# Fitting a minibinder to a Thiomonas repeat protein

The surface this binder covers is largely helical, with exposed hydrophobic side chains set among arginines and other polar groups. It belongs to our target, a tetratricopeptide TPR_2 repeat protein from Thiomonas.

Target sequence, possibly a single domain: MTPTPPKTRRQFEADAQKAHFARIRHVSKTCNDDLALRAKLLARCAELYREDLARAEADYRKQQSEAGQR

Starting minibinder, 86 residues: MSKKKLAEIAFERFLKLIKKAEIKISEKQFKELRKLYIKALIKDEAKTREKLYDILEEISEENGNKEFTAAPAQKFESSLRKIMSN

Backbone model:
Amino acid sequence: MTPTPPKTRRQFEADAQKAHFARIRHVSKTCNDDLALRAKLLARCAELYREDLARAEADYRKQQSEAGQR
Amino acid sequence: MSKKKLAEIAFERFLKLIKKAEIKISEKQFKELRKLYIKALIKDEAKTREKLYDILEEISEENGNKEFTAAPAQKFESSLRKIMSN
């Protein structure tokens, strides 16, 4: 069994960024003619992105803490 | 200031993101990107925005830098909102 190499901070953040792009694109595609609604949903996307980034940071720190244990 | 001039200024700011991220794009990609970016800011059409996001994703994948597309997409949407509310 080949162990999975530890993820870098950037790799944890990349998942959050991919999700953020997908959400922005989905909102853009589905809210064609309602700029006010689209702006509101994009603000929600930004909130979800901040939450995902906080989770990514917590996951990275947990990985680093476990790697430092002997 | 006209929408076209505002859109051109927004595209120049977007190019700073490309340079800062050290993203390489071909001359063909640059011309298409500029055309789509400016057109989407002047005329808010979903099909134009979708093409813009397609080329942004293509550029990101070719450069191995997925975070590039999220930041520029967010910047584009912010610029669009400002232009359309004026």

All structures and outcomes here come from prediction rather than measurement, and real binding may differ.

At the start, the binder's third helix meets target Phe21, Arg25 and Ser28, while its fourth reaches target Ile24, Leu35 and Leu42. Each variant is built on the baseline, the best design so far, and compared with it. Residues belong to the binder unless marked as the target's.

## Variant 1

Problem: Changing glutamate 77 to glutamine would impair recognition of the target. True?

Solution: True, predicted recognition is greatly impaired. Glu77, in helix 4, rests against target Leu42, and with glutamine the binder cannot be placed reliably. The substitution removes a charge while keeping nearly the same shape, so a contact with leucine does not explain the loss.

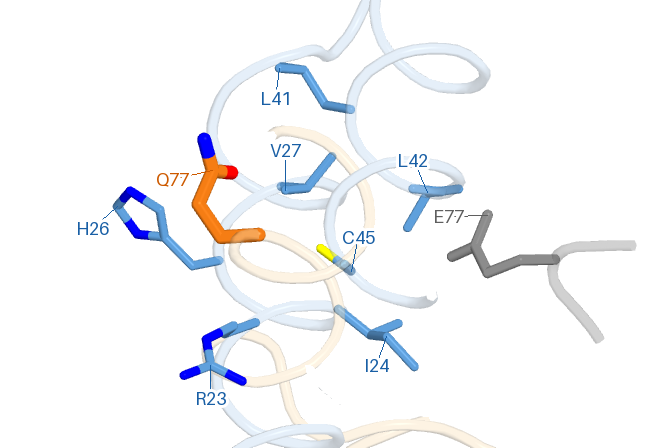
Glutamate 77 to glutamine, with the old side chain in gray, the new one in orange, and target residues including Ile24 and Leu42 in blue. Dashes in these pictures mark polar contacts in a single prediction; the text follows the consensus of the predictions, so the two can differ.

## Variant 2

Problem: Is alanine 73 to proline, together with glutamate 77 to glutamine, bad news for binding?

Solution: Yes, predicted binding suffers badly. Ala73 nestles against target Phe21 and Ile24 in the baseline, but the variant has no dependable bound arrangement. Since Gln77 causes a large loss by itself, we learn little about the proline.

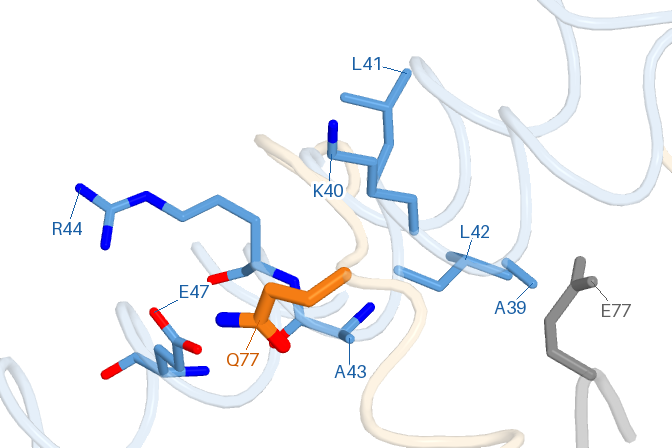
Glutamate 77 to glutamine, with target Ala39, Leu42 and Ala43.

## Variant 3

Problem: Do glutamate 67 to isoleucine, threonine 69 to alanine and glutamate 77 to asparagine weaken or strengthen binding?

Solution: They weaken it sharply in the prediction. The original residues touch target Gln17, Phe21 and Leu42, respectively. With these helix 4 contacts all altered, the binder's position becomes uncertain, and no single substitution can be blamed.

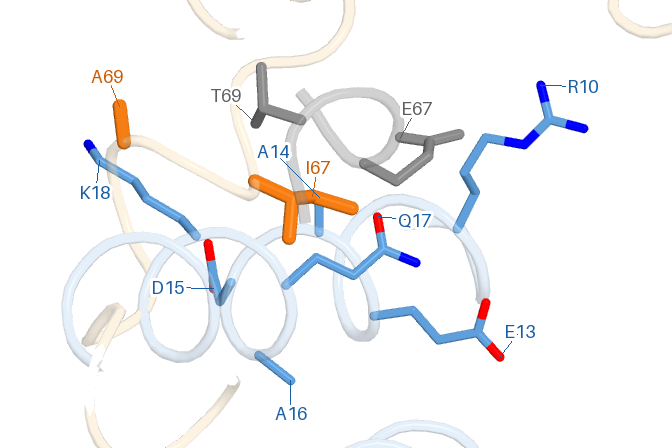
Glutamate 67 to isoleucine and threonine 69 to alanine, with target Ala14 and Gln17.

## Variant 4

Problem: Would you expect tyrosine 53 to methionine and glutamate 77 to tyrosine to loosen or tighten the binder's grip?

Solution: They greatly loosen the modelled grip. Tyr53 lies against target Phe21 and Arg25, and Glu77 against target Leu42. No convincing complex emerges, perhaps because a useful ring is lost at 53, an awkward one is added at 77, or both.

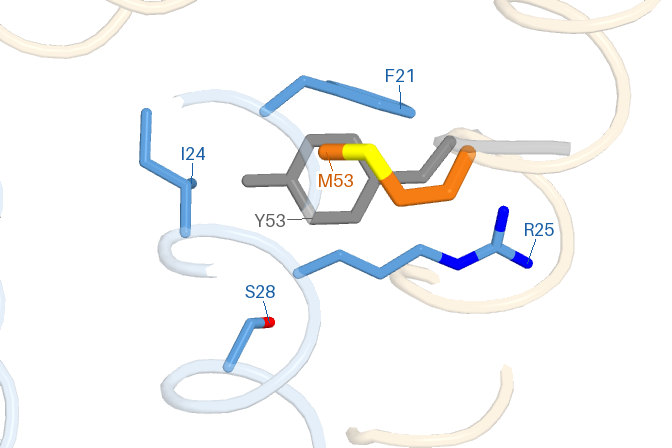
Tyrosine 53 to methionine, with target Phe21, Ile24 and Arg25.

## Variant 5

Problem: Is arginine 49 to aspartate a gain-of-affinity substitution?

Solution: No, predicted affinity falls steeply. Arg49 sits near the like charge of target Arg38, so an acid looks attractive. However, it also hydrogen bonds to the side chain and backbone of target Ser28. Aspartate is probably too short to replace those bonds, and the binder finds no clear seat.

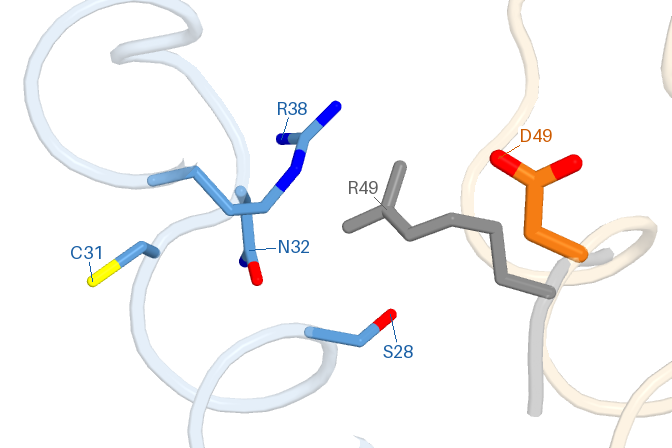
Arginine 49 to aspartate, with target Ser28, Asn32 and Arg38.

## Variant 6

Problem: Should we prioritize a binder combining threonine 69 to alanine, glutamate 77 to glutamine and arginine 81 to methionine?

Solution: Yes, predicted binding rises, and all three substitutions enter the baseline. Ala69 keeps the contact with target Phe21, and Gln77 the one with target Leu42. Where Arg81 meets target Ala39, Met81 also reaches target Leu35, plausibly a better match for this nonpolar patch, though its share is not isolated. Notice that Gln77, so damaging alone, is acceptable in this company.

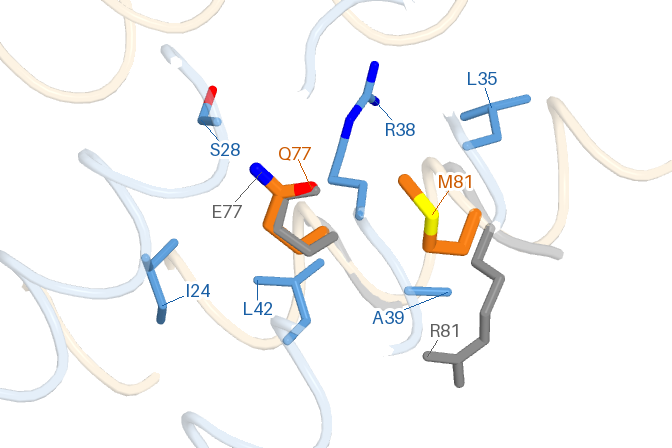
Glutamate 77 to glutamine and arginine 81 to methionine, with target Leu35, Ala39 and Leu42.

## Variant 7

Problem: Lysine 20 to glutamate, glutamate 67 to isoleucine, alanine 73 to proline and methionine 84 to glutamine would together impair recognition. True?

Solution: True, computed recognition is severely impaired. In the baseline, Lys20 of helix 1 has no lasting target contact and Glu67 only grazes target Ala14. Ala73 meets target Phe21 and Ile24, and Met84 meets target Leu35. The variant's placement is too uncertain to show which change matters.

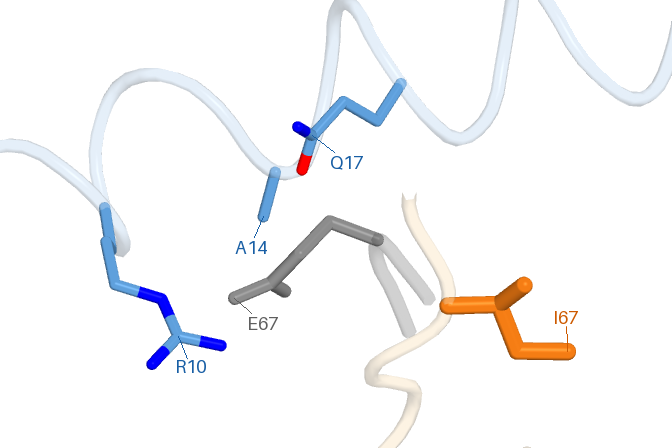
Glutamate 67 to isoleucine, with target Arg10, Ala14 and Gln17.

## Variant 8

Problem: Do alanine 46 to serine, glutamate 67 to arginine, alanine 69 to glutamine and alanine 73 to glutamate spell trouble?

Solution: Yes, predicted binding suffers heavily, with no settled complex. Ala46 touches target Asn32 and hydrogen bonds to it through the backbone, while Ala69 and Ala73 sit against target Phe21. Larger polar groups may crowd that ring, although the changes at 46 and the peripheral 67 could contribute.

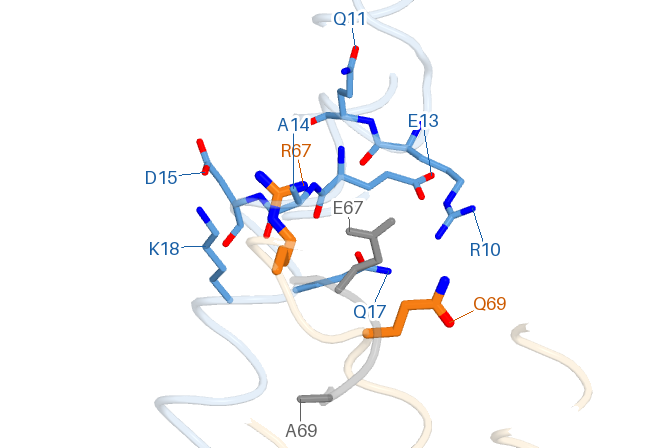
Glutamate 67 to arginine and alanine 69 to glutamine, with target Arg10, Ala14 and Gln17.

## Variant 9

Problem: Do glutamate 45 to arginine, glutamate 67 to glutamine, alanine 73 to serine and glutamine 77 to methionine weaken or strengthen binding?

Solution: They are predicted to weaken it greatly. Glu45 and Glu67 only skim the target, whereas Ala73 and Gln77 lie on its hydrophobic side chains. That makes the latter pair likelier suspects, but there is no trustworthy bound structure to check.

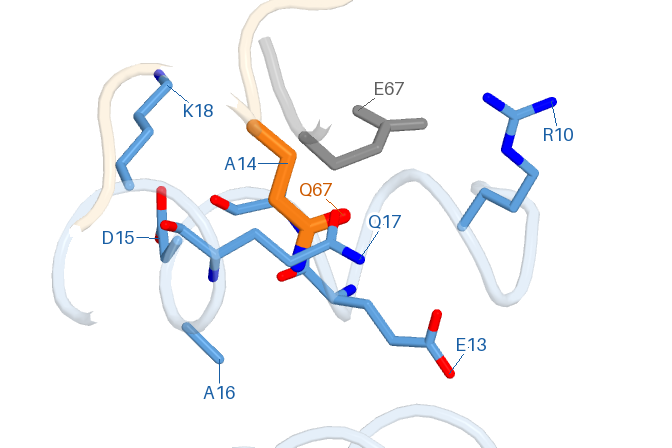
Glutamate 67 to glutamine, with target Arg10, Ala14 and Gln17.

## Variant 10

Problem: Can you say whether arginine 49 to threonine loosens or tightens the grip?

Solution: It loosens the predicted grip drastically, leaving the binder's position unresolved. In this baseline, Arg49 hydrogen bonds to target Ser28 and Asn32. A neutral replacement fares poorly just as aspartate does, suggesting that arginine's reach and hydrogen bond donors outweigh any repulsion from target Arg38.

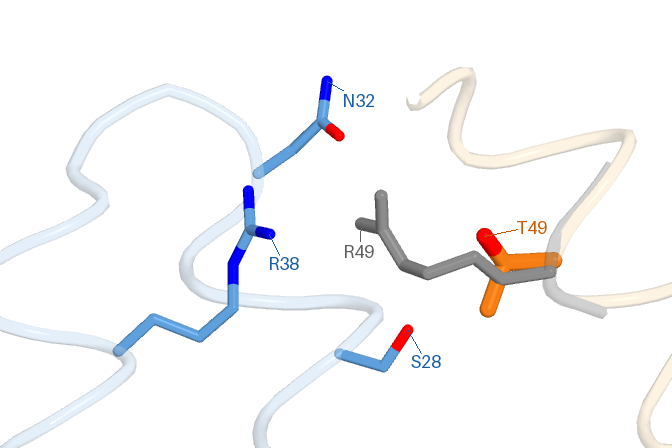
Arginine 49 to threonine, with target Ser28, Asn32 and Arg38.

## Variant 11

Problem: Do we gain affinity from arginine 49 to glutamate, glutamate 50 to tyrosine, asparagine 65 to serine and glutamine 77 to arginine?

Solution: No, expected affinity plunges, and no reliable fit appears. Besides Arg49's hydrogen bonds, this set puts at risk Glu50's salt bridge to target Arg25, Asn65's hydrogen bond to target Arg10 and Gln77's contact with target Leu42. Variants 5 and 10 suggest that losing Arg49 could be enough.

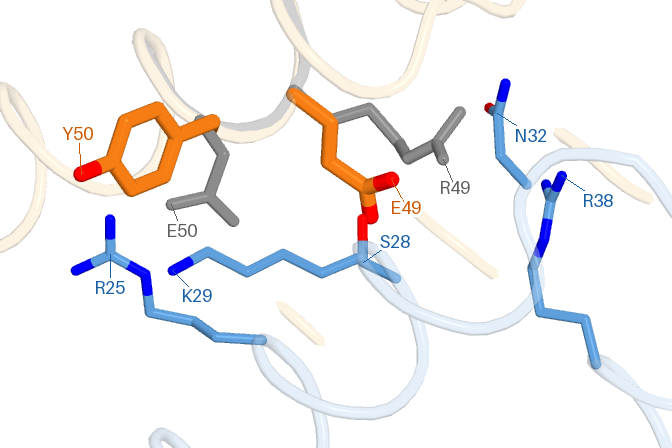
Arginine 49 to glutamate and glutamate 50 to tyrosine, with target Arg25, Ser28 and Arg38.

## Variant 12

Problem: Does aspartate 44 to tyrosine deserve priority when we choose binders to make?

Solution: No, predicted binding falls a long way. From the loop before helix 3, Asp44 forms a salt bridge with target Arg38. Bulky, neutral tyrosine cannot supply that pairing, which probably explains why the binder no longer docks convincingly.

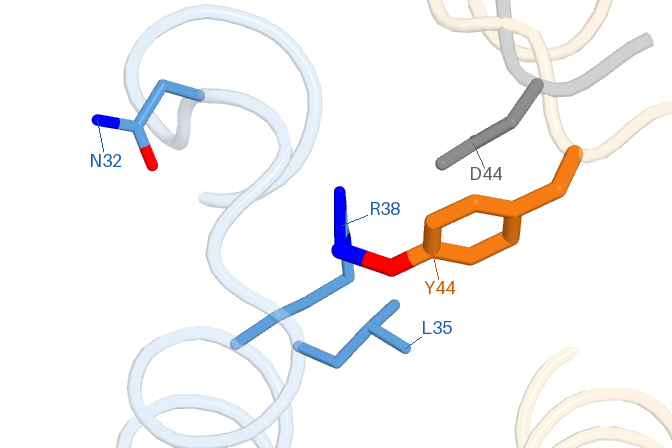
Aspartate 44 to tyrosine, with target Asn32, Leu35 and Arg38.

## Variant 13

Problem: Changing tyrosine 53 to glycine would impair recognition. True?

Solution: True, modelled recognition is far poorer, and the bound arrangement is in doubt. Glycine removes the ring that covers target Phe21 and Arg25, and it may also destabilize helix 3. Together with variant 4, this suggests that the broad aromatic surface matters.

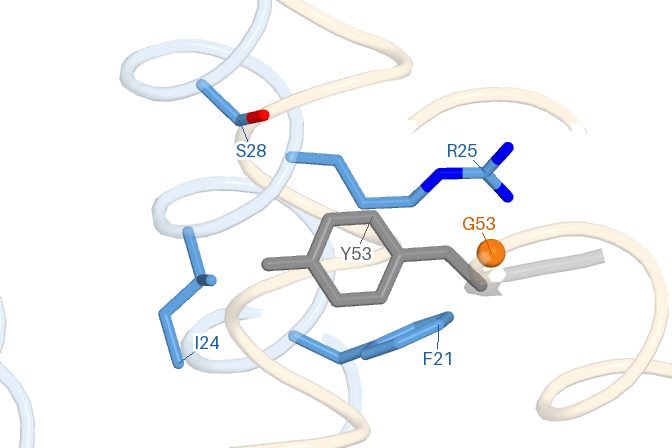
Tyrosine 53 to glycine, with target Phe21, Ile24 and Arg25.

## Variant 14

Problem: Are glutamate 45 to arginine and alanine 46 to leucine bad news for binding?

Solution: Yes, predicted binding suffers, though less than in the earlier losses. Position 45 gives up its faint touch on target Asn32. Position 46 trades its contact and backbone hydrogen bond with that residue for a contact with target Lys29, and the binder shifts. Leucine's bulk may be responsible, but the charge reversal is not tested separately.

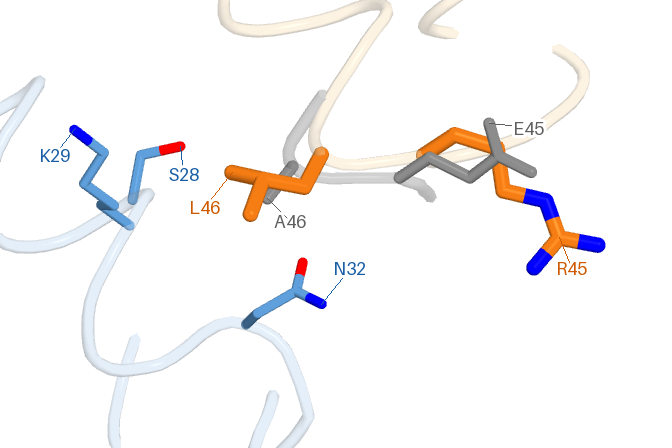
Glutamate 45 to arginine and alanine 46 to leucine, with target Ser28, Lys29 and Asn32.

## Variant 15

Problem: Does leucine 56 to methionine weaken or strengthen binding?

Solution: It greatly strengthens predicted binding and joins the baseline. Leu56, in helix 3, makes no consistent target contact, whereas Met56 reaches target Phe21. Its longer, flexible side chain and polarizable sulfur probably suit the aromatic ring.

The binder also shifts. Arg49 now leans on target Arg38, Tyr53 gains target Ile24, and the Glu61 backbone hydrogen bonds to target Arg10. Ala46 loses its hold on target Asn32, and Glu50 its salt bridge to target Arg25. One modest substitution thus rearranges contacts along a whole helix.

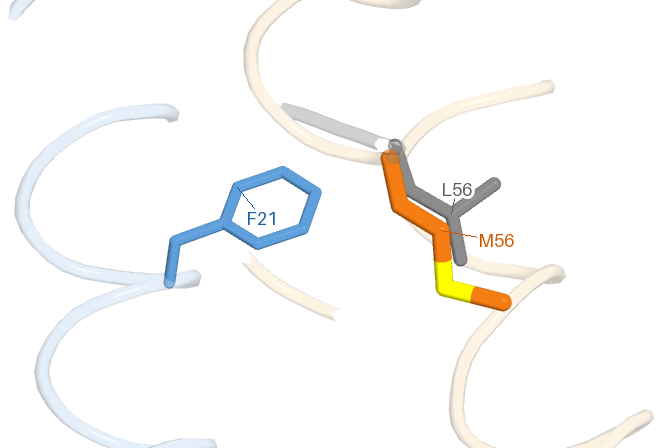
Leucine 56 to methionine, with target Phe21.

## Variant 16

Problem: Would you expect glutamate 61 to leucine and methionine 84 to glutamine to loosen or tighten the grip?

Solution: They tighten the computed grip, and both are carried forward. Leu61 keeps the backbone bond to target Arg10 and adds contacts with target Ala14, Gln17 and Lys18, while Ser60 gains a backbone hydrogen bond to target Gln17. Gln84 retains only a trace of methionine's contact with target Leu35. Leucine is therefore the likelier contributor, since even polar neighbors offer carbon chains to lie against.

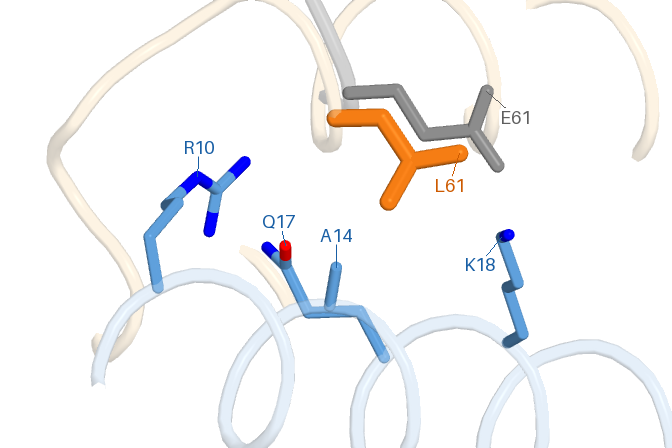
Glutamate 61 to leucine, with target Arg10, Ala14, Gln17 and Lys18.

## Variant 17

Problem: Do arginine 49 to glutamate, glutamate 50 to leucine and lysine 66 to glutamate add up to a gain of affinity?

Solution: No, predicted affinity drops sharply. Glu49 forms a salt bridge with target Arg38 and still bonds to target Ser28, but loses the bonds to that serine's backbone and to target Asn32. Leu50 makes fuller contact with target Arg25 and Lys29. Glu66 turns a salt bridge with target Glu13 into a meeting of like charges, and helix 4 loses contacts with target Ile24 and Ala43. Either charge reversal could outweigh the gains.

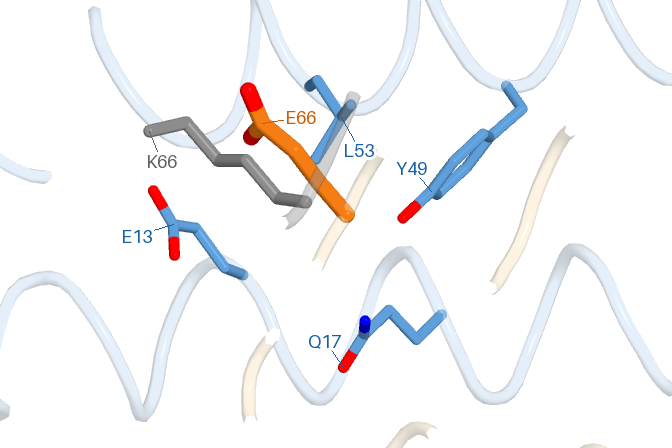
Lysine 66 to glutamate, with target Glu13, Gln17, Tyr49 and Leu53.

## Variant 18

Problem: Should we prioritize alanine 70 to glycine, proline 72 to alanine, alanine 73 to proline and glutamine 74 to leucine as a set?

Solution: Yes, predicted binding rises, and this becomes the baseline. Pro73 touches target Phe21 as well as Ile24, where Ala73 in the preceding baseline meets only the latter. Position 74 moves from target Ala43 to target Ala46. Gly70 merely brushes target His20 and Tyr49, giving up alanine's firmer contact with the tyrosine, and position 72 still has no steady partner.

Hydrogen bonds also change elsewhere, with Glu62 and Asn65 gaining backbone bonds to target Arg10 and Gln17, respectively. Pro73 appears in two earlier losses, so removing the neighboring proline may help accommodate it, although much else differs.

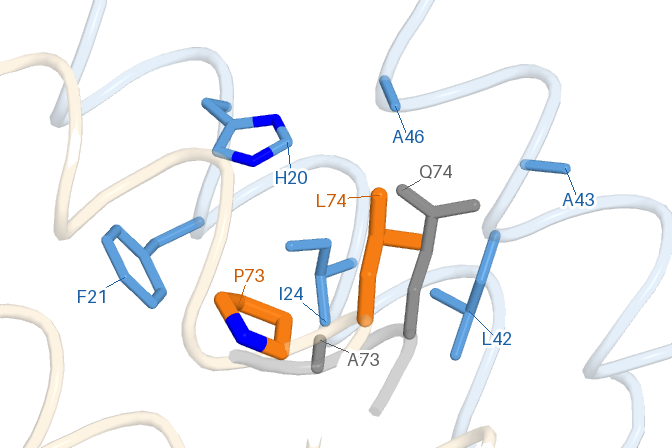
Alanine 73 to proline and glutamine 74 to leucine, with target Phe21, Ile24, Ala43 and Ala46.

## Variant 19

Problem: Changing alanine 46 to glycine would impair recognition. True?

Solution: Not true; predicted recognition stays about the same, and the baseline keeps alanine. Ala46 by now only grazes target Asn32, and glycine lightly touches target Ser28 and Asn32. The methyl group apparently contributes little here.

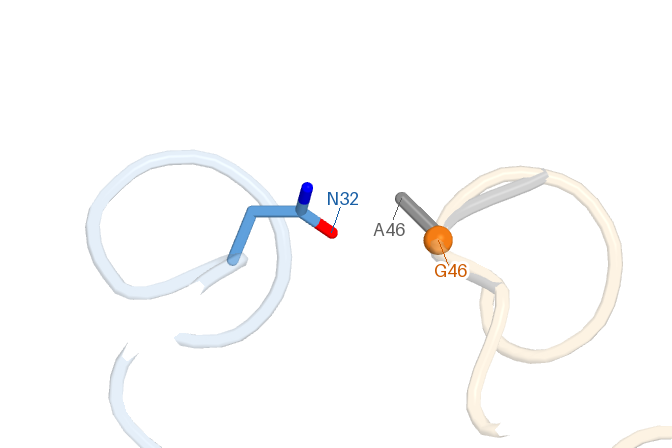
Alanine 46 to glycine, with target Asn32.

## What this target wants

The best design is variant 18, which also carries the substitutions of variants 6, 15 and 16. It is predicted to bind far better than the starting design, through a confidently modelled interface.

Final sequence: MSKKKLAEIAFERFLKLIKKAEIKISEKQFKELRKLYIKALIKDEAKTREKLYDIMEEISLENGNKEFAGAAPLKFQSSLMKIQSN

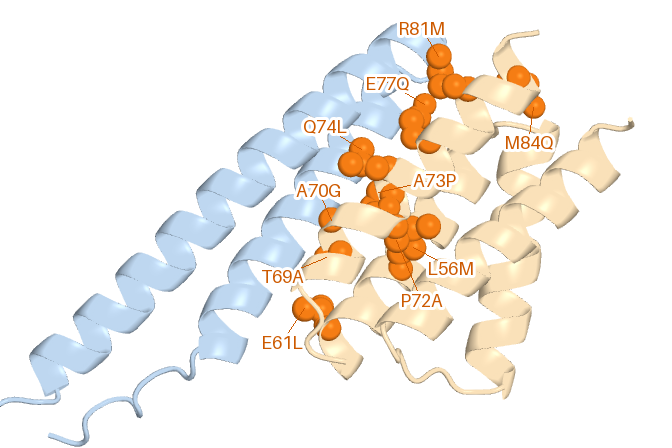
The whole final complex, with the target in pale blue, the binder in pale orange, and side chains that differ from the start as orange spheres.

The predictions favor close, nonpolar coverage of target Phe21 and Ile24, supplied by an aromatic ring at 53, methionine at 56 and compact residues at 69 and 73. Of the gains, only Met56 is isolated. The favored combinations also put Leu61 on target Ala14, Leu74 on target Ala46, Gln77 on target Leu42, and Met81 alongside Leu80 on target Leu35.

Around this patch, they favor complementary polar groups: Asp44 for target Arg38, Arg49 for target Ser28 and Asn32, and, less directly tested, Lys66 for target Glu13. Asp54 and Glu57 pair with target Arg25, though neither is varied.

They argue against replacing Arg49 merely to relieve a like charge, removing the acid at 44 or stripping the ring from 53. More tentatively, they disfavor bulk at 46 and larger polar groups at 69 and 73. Gln77 and Pro73 each appear in both losses and gains, so they are best judged together with their surroundings.